The binder covers a patch of DNA polymerase subunit beta from Rhodoferax sp. made of one face of a helix, a neighbouring strand and the turns that follow it. Aromatic and small nonpolar side chains lie there among charged ones.

Target sequence: MHTSLVSQLPDISALCEKYGAAHLELFGSATGAEFNPDSSDFDFLVELDTQIPGSRAKRWTELADALEQLLGRHVDLVNPCYIRNPYFLQAVNNSRTLIYDRQNTKAAG

The starting design is a 74-residue minibinder: MKLRERMKRIKPRLESADPDLTEEAFDRMERFDPKKAKMAVDKIEKLMKKEKYSKRQYLSFLMMLVEDIEEAEQ

Predicted starting complex, target first:
Amino acid sequence: MHTSLVSQLPDISALCEKYGAAHLELFGSATGAEFNPDSSDFDFLVELDTQIPGSRAKRWTELADALEQLLGRHVDLVNPCYIRNPYFLQAVNNSRTLIYDRQNTKAAG
Amino acid sequence: MKLRERMKRIKPRLESADPDLTEEAFDRMERFDPKKAKMAVDKIEKLMKKEKYSKRQYLSFLMMLVEDIEEAEQ
Repeated sequence: MHTSLVSQLPDISALCEKYGAAHLELFGSATGAEFNPDSSDFDFLVELDTQIPGSRAKRWTELADALEQLLGRHVDLVNPCYIRNPYFLQAVNNSRTLIYDRQNTKAAG
Repeated sequence: MKLRERMKRIKPRLESADPDLTEEAFDRMERFDPKKAKMAVDKIEKLMKKEKYSKRQYLSFLMMLVEDIEEAEQ
């Protein structure tokens, strides 16, 4: 995992709570597990909480913009439920690293 | 430009990111009444004019718009 990302995990968690993300994972080059020279972005898998009222499309853009502002880099948010390409899914699964899970954010923080 | 022609212009731009997801999104959007379909097309076109997101992100946004609209119909 990219060193600057580790130091910002508490702020990332706060943004996930603010915009109603239930689950967030890092994948791709920023994990350090598999470098993708075609990507200069932080790549995240996100699952938005479907029980929160309002537009998920709006929350998606707001979270992406907020993460980009926090991290100082372009952010690509991907919902794993929208991956239909099995080769892309395999590549994603090879590098997935947990960042935030609403159910596991207690005291361990 | 007519709504259907606008959809035909957008679809090929997103297909390279994920052809199956693109087909699913457009099939579901074609089931909307014209006002709702126009709302979705207006919003995705507006987002694409910003030119700051990847094709995969535009496609994800469109799918979420489709789902948001379908849920509002219920």

All structures and binding effects here are computed predictions, not experimental findings. Each variant changes the binder alone and is compared with the working design, the best one so far.

## Positions 61, 64 and 68

Do F61V, M64F and D68E, all in the binder's fourth helix, confer improved recognition of the target? No, predicted recognition worsens greatly.

In the starting design, binder F61 and M64 rest against target A57 and W60, while binder D68 pairs with target R56. The variant cannot be placed reliably on the target. Shrinking one nonpolar side chain while enlarging its neighbour may spoil the fit. The starting design stays.

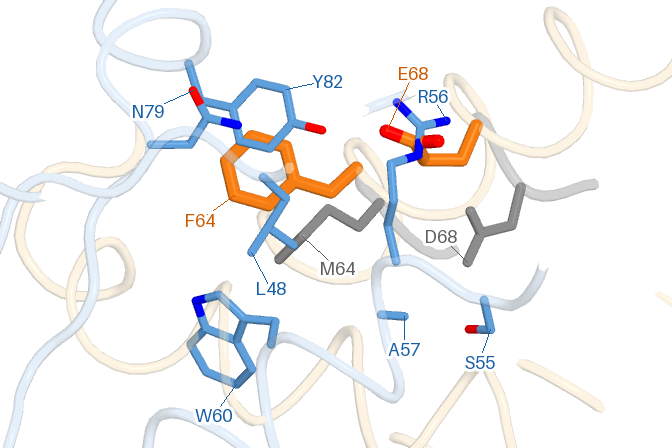
M64F and D68E near target R56, W60 and Y82, laid onto the earlier pose, with old side chains gray, new ones orange and target residues blue. In every panel, a dashed line is a polar contact in that particular model; the text follows the consensus of the predictions, so the two can differ.

## Positions 57 and 64

What do Q57T and M64L, in the same helix, do to affinity? They are predicted to raise it.

Binder Q57 lies against target W60 and D76 and hydrogen-bonds to the V75 backbone. Threonine instead bonds to target D76 and the L77 backbone, and its own backbone bonds to target W60. Leucine keeps methionine's partners, target R56, A57, W60 and Y82. Binder Y53 and S54 also gain contacts, suggesting closer seating against the target. Both changes enter the working design.

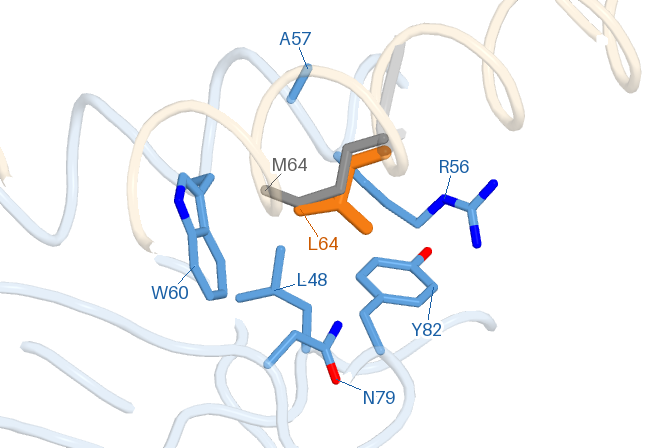
M64L among target R56, A57, W60 and Y82.

## Positions 21 and 60

Is it true that L21A and S60N would leave binding unaffected? No, binding is expected to rise.

In the second helix, alanine keeps leucine's contact with target R84 but gives up Y82. In the fourth, asparagine preserves serine's contact with target W60 and its hydrogen bond to the N79 backbone, and also reaches V78 and Y82. The longer polar side chain may fill this space better, though neither change is tested alone. Both are kept.

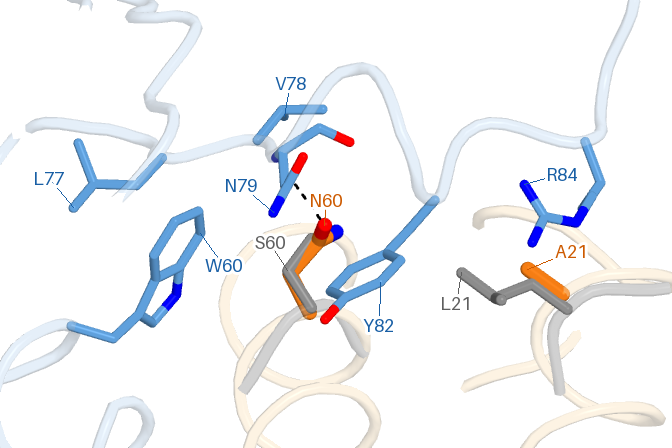
S60N and L21A with target W60, V78, N79, Y82 and R84.

## Positions 53 and 67

How do Y53R and E67M alter the way the binder recognises the target? Modelled recognition worsens.

Binder Y53, in the loop before the fourth helix, lies along target T61, A64 and D65. Arginine leaves T61 but forms salt bridges with target D65 and E68. In the fourth helix, methionine loses glutamate's salt bridge to target R56 and hydrogen bond to Y82. The new charge pairs apparently fail to repay these losses, and neither change is kept.

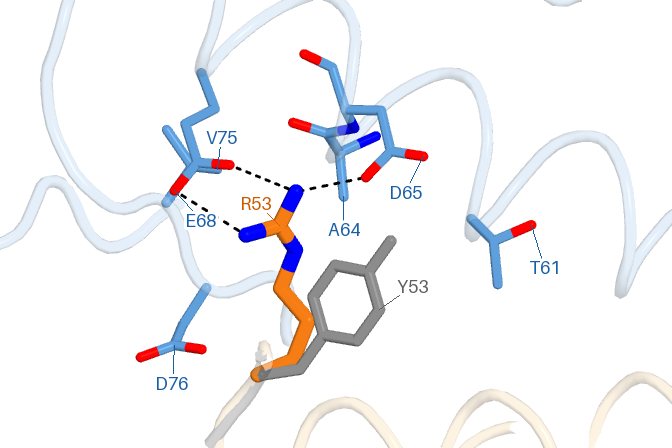
Y53R beside target T61, A64, D65 and E68.

## Positions 53 and 64

Could Y53K and L64W give the binder a tighter hold? No, the predicted hold is much looser.

Lysine trades tyrosine's packing for salt bridges with target D65 and E68. Tryptophan extends to target L48 and T50, but the bridges from binder K52 to target D65 and from binder E67 to target R56 disappear. A bulky ring may touch more of the target while displacing its neighbours. The working design stands.

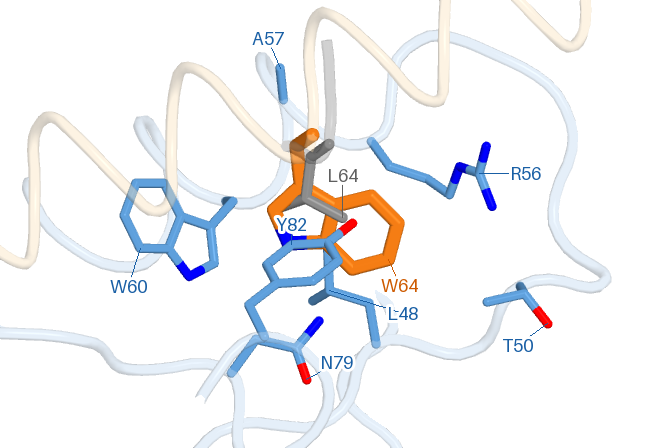
L64W with target L48, T50, R56, W60 and Y82.

## Positions 64 and 67

Do L64Q and E67I improve recognition? No, computed recognition falls sharply.

Both positions lose touch with target R56, and isoleucine meets target Y82 without glutamate's hydrogen bond. A polar amide now occupies a largely nonpolar site, and a hydrocarbon replaces an acid near a positive charge. Either mismatch could be costly, and both changes are dropped.

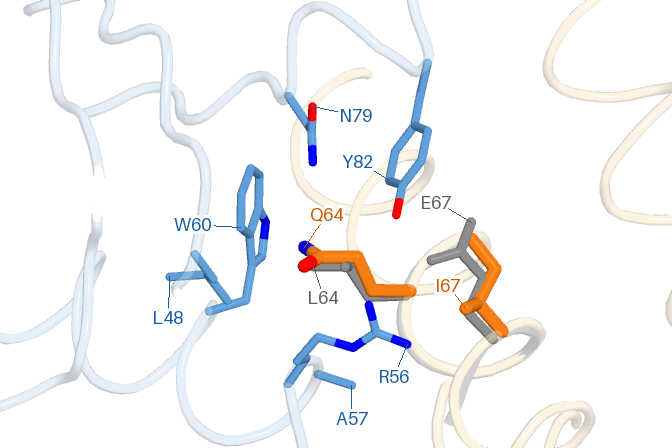
L64Q and E67I near target R56, A57, W60 and Y82.

## Positions 53 and 65

What happens to affinity with Y53F and L65P? It drops steeply in the prediction.

No dependable bound arrangement emerges. Phenylalanine lacks the hydroxyl with which tyrosine can bond to target D65. Proline replaces a leucine that touches target A57 and, having no backbone amide hydrogen, probably disturbs the fourth helix. Neither is carried forward.

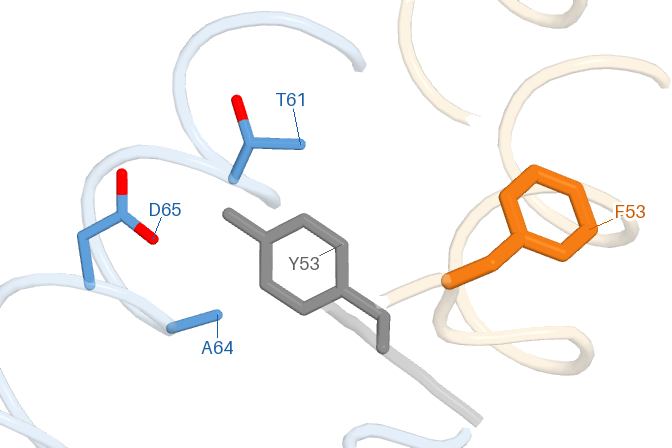
Y53F laid onto the earlier pose beside target T61, A64 and D65.

## Positions 34, 58 and 68

Would P34R, Y58T and D68E leave binding as it is? No, predicted binding rises.

Binder positions 34 and 58, in the third and fourth helices, make no lasting target contact before or after. Glutamate at 68 keeps the hydrogen bonds to the backbone of target R56 and A57, loses the R56 salt bridge and adds a bond to S55. An acid suits the exposed backbone amides where a helix begins, but the other changes might help through the binder's fold. All three join the working design, so D68E, also present in the first variant, is acceptable in this company.

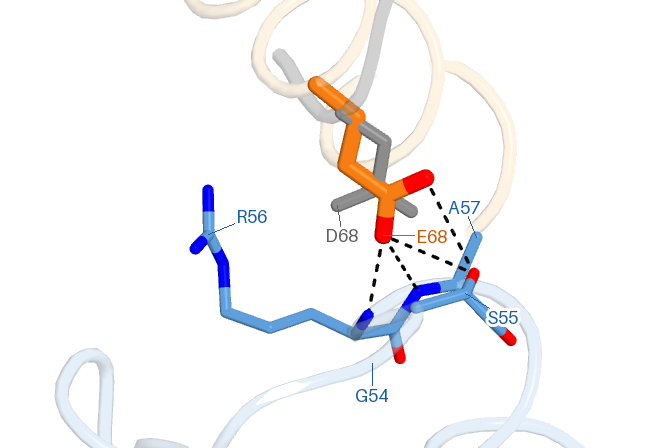
D68E beside target G54, S55, R56 and A57.

## Positions 20, 56 and 68

How does recognition respond to D20A, R56Q and E68K? It is predicted to become far worse.

Binder D20, in the second helix, only grazes target R84. Binder R56, however, pairs with target D76, which neutral glutamine cannot do by charge, and lysine at 68 cannot accept hydrogen bonds from the target backbone. These are plausible causes only, since the variant has no trustworthy placement. It is set aside.

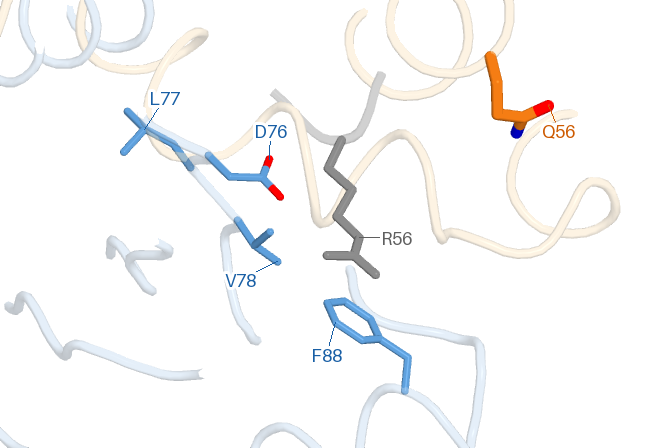
R56Q laid onto the earlier pose near target D76, V78 and F88.

## Positions 21 and 61

Might A21N and F61L tighten the hold? No, the modelled hold loosens greatly.

Asparagine adds hydrogen bonds to target R84 and the Y82 backbone, but binder D18 loses its bonds to the backbone of target R84 and N85. Leucine retains phenylalanine's contacts with target A57 and T61 and adds W60. The cost may lie in dislodging binder D18 or in losing the flat ring. The working design is unchanged.

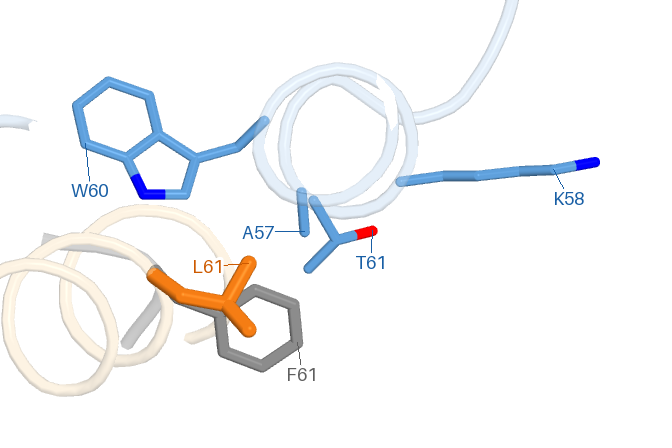
F61L against target A57, K58, W60 and T61.

## Positions 60 and 68

Do N60W and E68M bring better recognition? No, it is expected to be much poorer.

The variant finds no convincing position on the target. Tryptophan may be too large for the space where asparagine bonds to the backbone of target N79, and methionine cannot reproduce glutamate's hydrogen bonds at target S55, R56 and A57. Both are discarded.

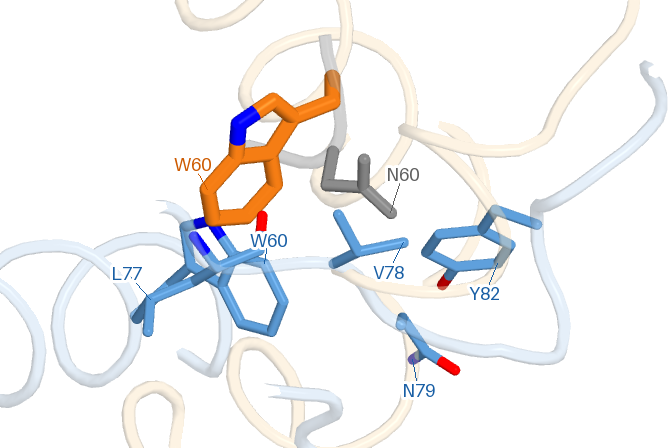
N60W laid onto the earlier pose among target W60, V78, N79 and Y82.

## Positions 19 and 67

What do P19S and E67Y do to affinity? They lower the computed affinity a great deal.

Serine removes proline's faint contact with target N85 from the binder's second helix. Tyrosine at 67 still touches target Y82 and bonds to R84, but forfeits the R56 salt bridge and the Y82 hydrogen bond. Binder L47 and Y53 also come away from target T61, suggesting a wider shift. Neither change stays.

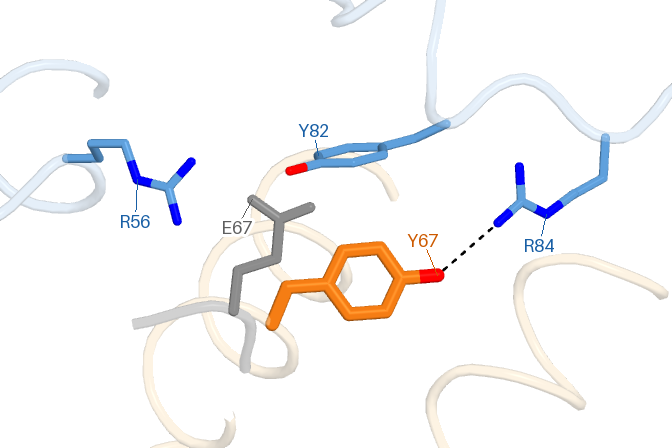
E67Y with target R56, Y82 and R84.

## Positions 56, 61 and 67

Is binding indifferent to R56K, F61V and E67K? No, it is predicted to fall heavily.

Lysine at 56 preserves arginine's contacts, including the bridge to target D76. Valine touches target W60 instead of A57 and T61. Lysine at 67 only brushes target R56 and Y82, placing a positive charge where an acid pairs with arginine in the working design. These last two changes seem the likelier causes, and the variant is rejected.

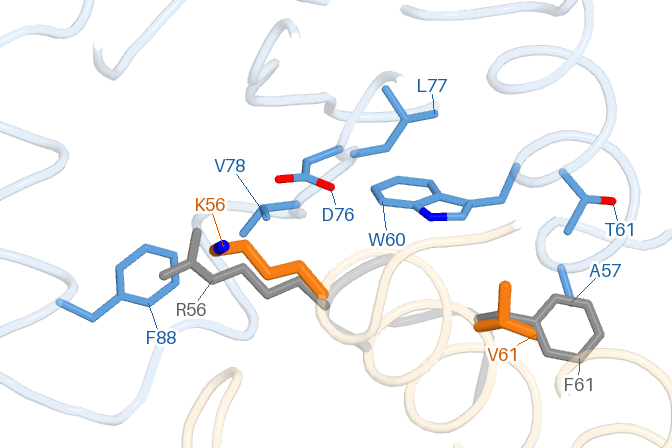
R56K and F61V with target A57, W60, T61, D76 and F88.

## Positions 21, 47 and 61

How do A21M, L47V and F61Y affect recognition? Predicted recognition is about the same.

Tyrosine lies on target A57 and T61 as phenylalanine does, consistent with a preference for a ring here. Methionine meets target Y82 rather than R84, and valine, in the third helix, scarcely reaches target T61. Binder D18 loses some contacts but keeps its bond to the target R84 backbone. With no net gain, the working design remains.

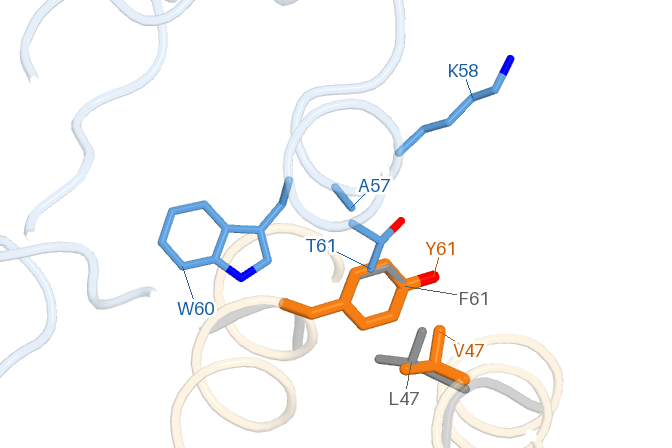
F61Y and L47V near target A57, K58, W60 and T61.

## Positions 24 and 61

Could E24K and F61Q strengthen the binder's grip? No, the computed grip is far weaker.

In the second helix, lysine turns a salt bridge with target R84 into a meeting of like charges. Glutamine bonds to the backbone of target A57 and touches W60, but loses the ring's packing against A57 and T61. The bridge from binder R56 to target D76 also goes. Repulsion and poorer packing may both contribute, and neither change is adopted.

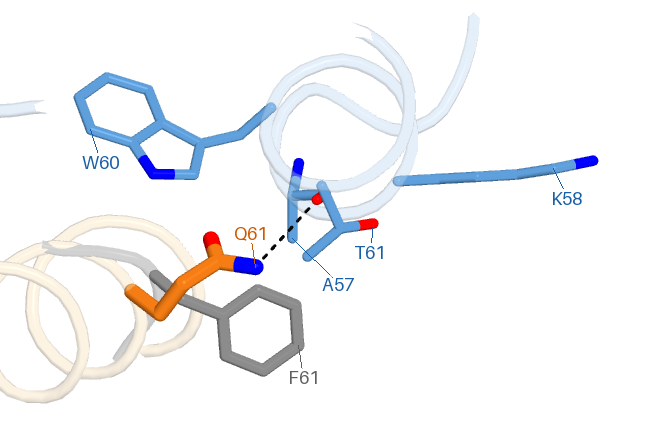
F61Q beside target A57, K58, W60 and T61.

## Positions 18 and 71

Do D18E and E71K help the binder recognise the target? No, modelled recognition deteriorates severely.

Binder D18, in a loop, bonds to the backbone of target R84 and N85, a geometry that longer glutamate may miss. Lysine at 71 reverses a fourth-helix charge paired with target R56. Without a reliable complex, both explanations are tentative. The working design stays.

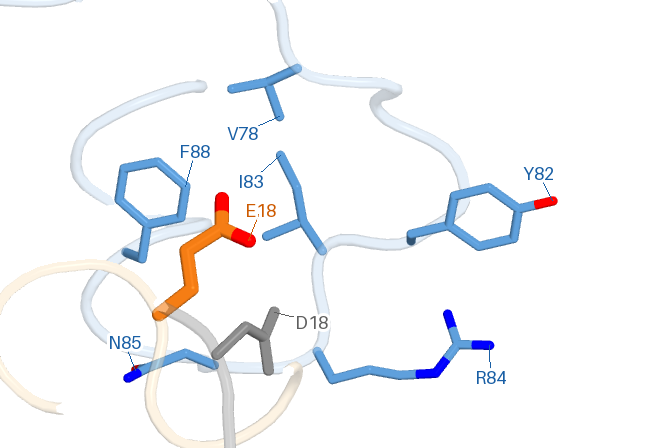
D18E laid onto the earlier pose's site, with target I83, R84 and N85.

## Positions 19 and 20

Is it true that P19S and D20L would leave binding unaffected? Yes, predicted binding is essentially unaffected.

Binder P19 and D20 only skim target N85 and R84, respectively. Serine loses its contact while leucine settles against target R84, suggesting a tolerant edge of the interface. This also points to E67Y as the likelier problem in the earlier pairing with P19S. Neither change is retained.

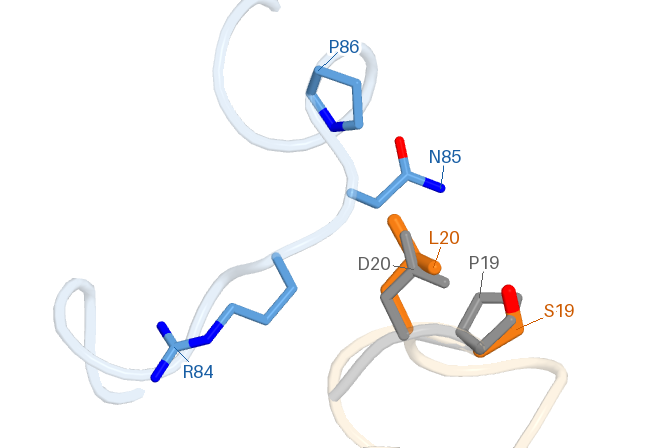
D20L and P19S near target R84, N85 and P86.

## What the target wants

The best design carries L21A, P34R, Q57T, Y58T, S60N, M64L and D68E. It is predicted to bind far better than the start, with a confidently modelled interface.

Final sequence: MKLRERMKRIKPRLESADPDATEEAFDRMERFDRKKAKMAVDKIEKLMKKEKYSKRTTLNFLMLLVEEIEEAEQ

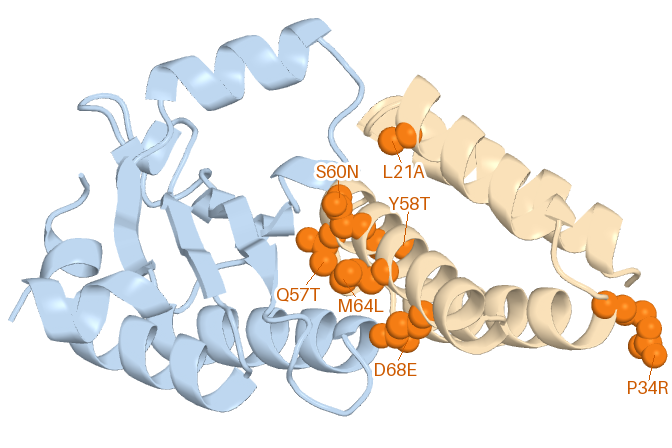
The final complex, with the target pale blue, the binder pale orange and side chains that differ from the start as orange spheres.

The predictions favor an interface carried by the binder's fourth helix, although every change comes in company, so single-position preferences are inferences. At its centre, they favor binder L64 against target A57, W60 and Y82, and phenylalanine or tyrosine at 61 over target A57 and T61. Compact polar side chains, binder T57 and N60, bond to the target backbone, while a positive charge at binder 56 meets target D76.

Around this centre, they favor glutamates at binder 67, 68 and 71 to engage target S55, R56 and Y82. Binder D18 and E24 hold target R84, and binder Y53 lies along the target helix. Binder positions 19 and 20 appear more forgiving. The predictions disfavor removing or reversing the acids facing target R56, placing lysine at binder 24, losing the ring at 61, putting large aromatics at 60 or 64 or a polar amide at 64, and introducing proline into the fourth helix.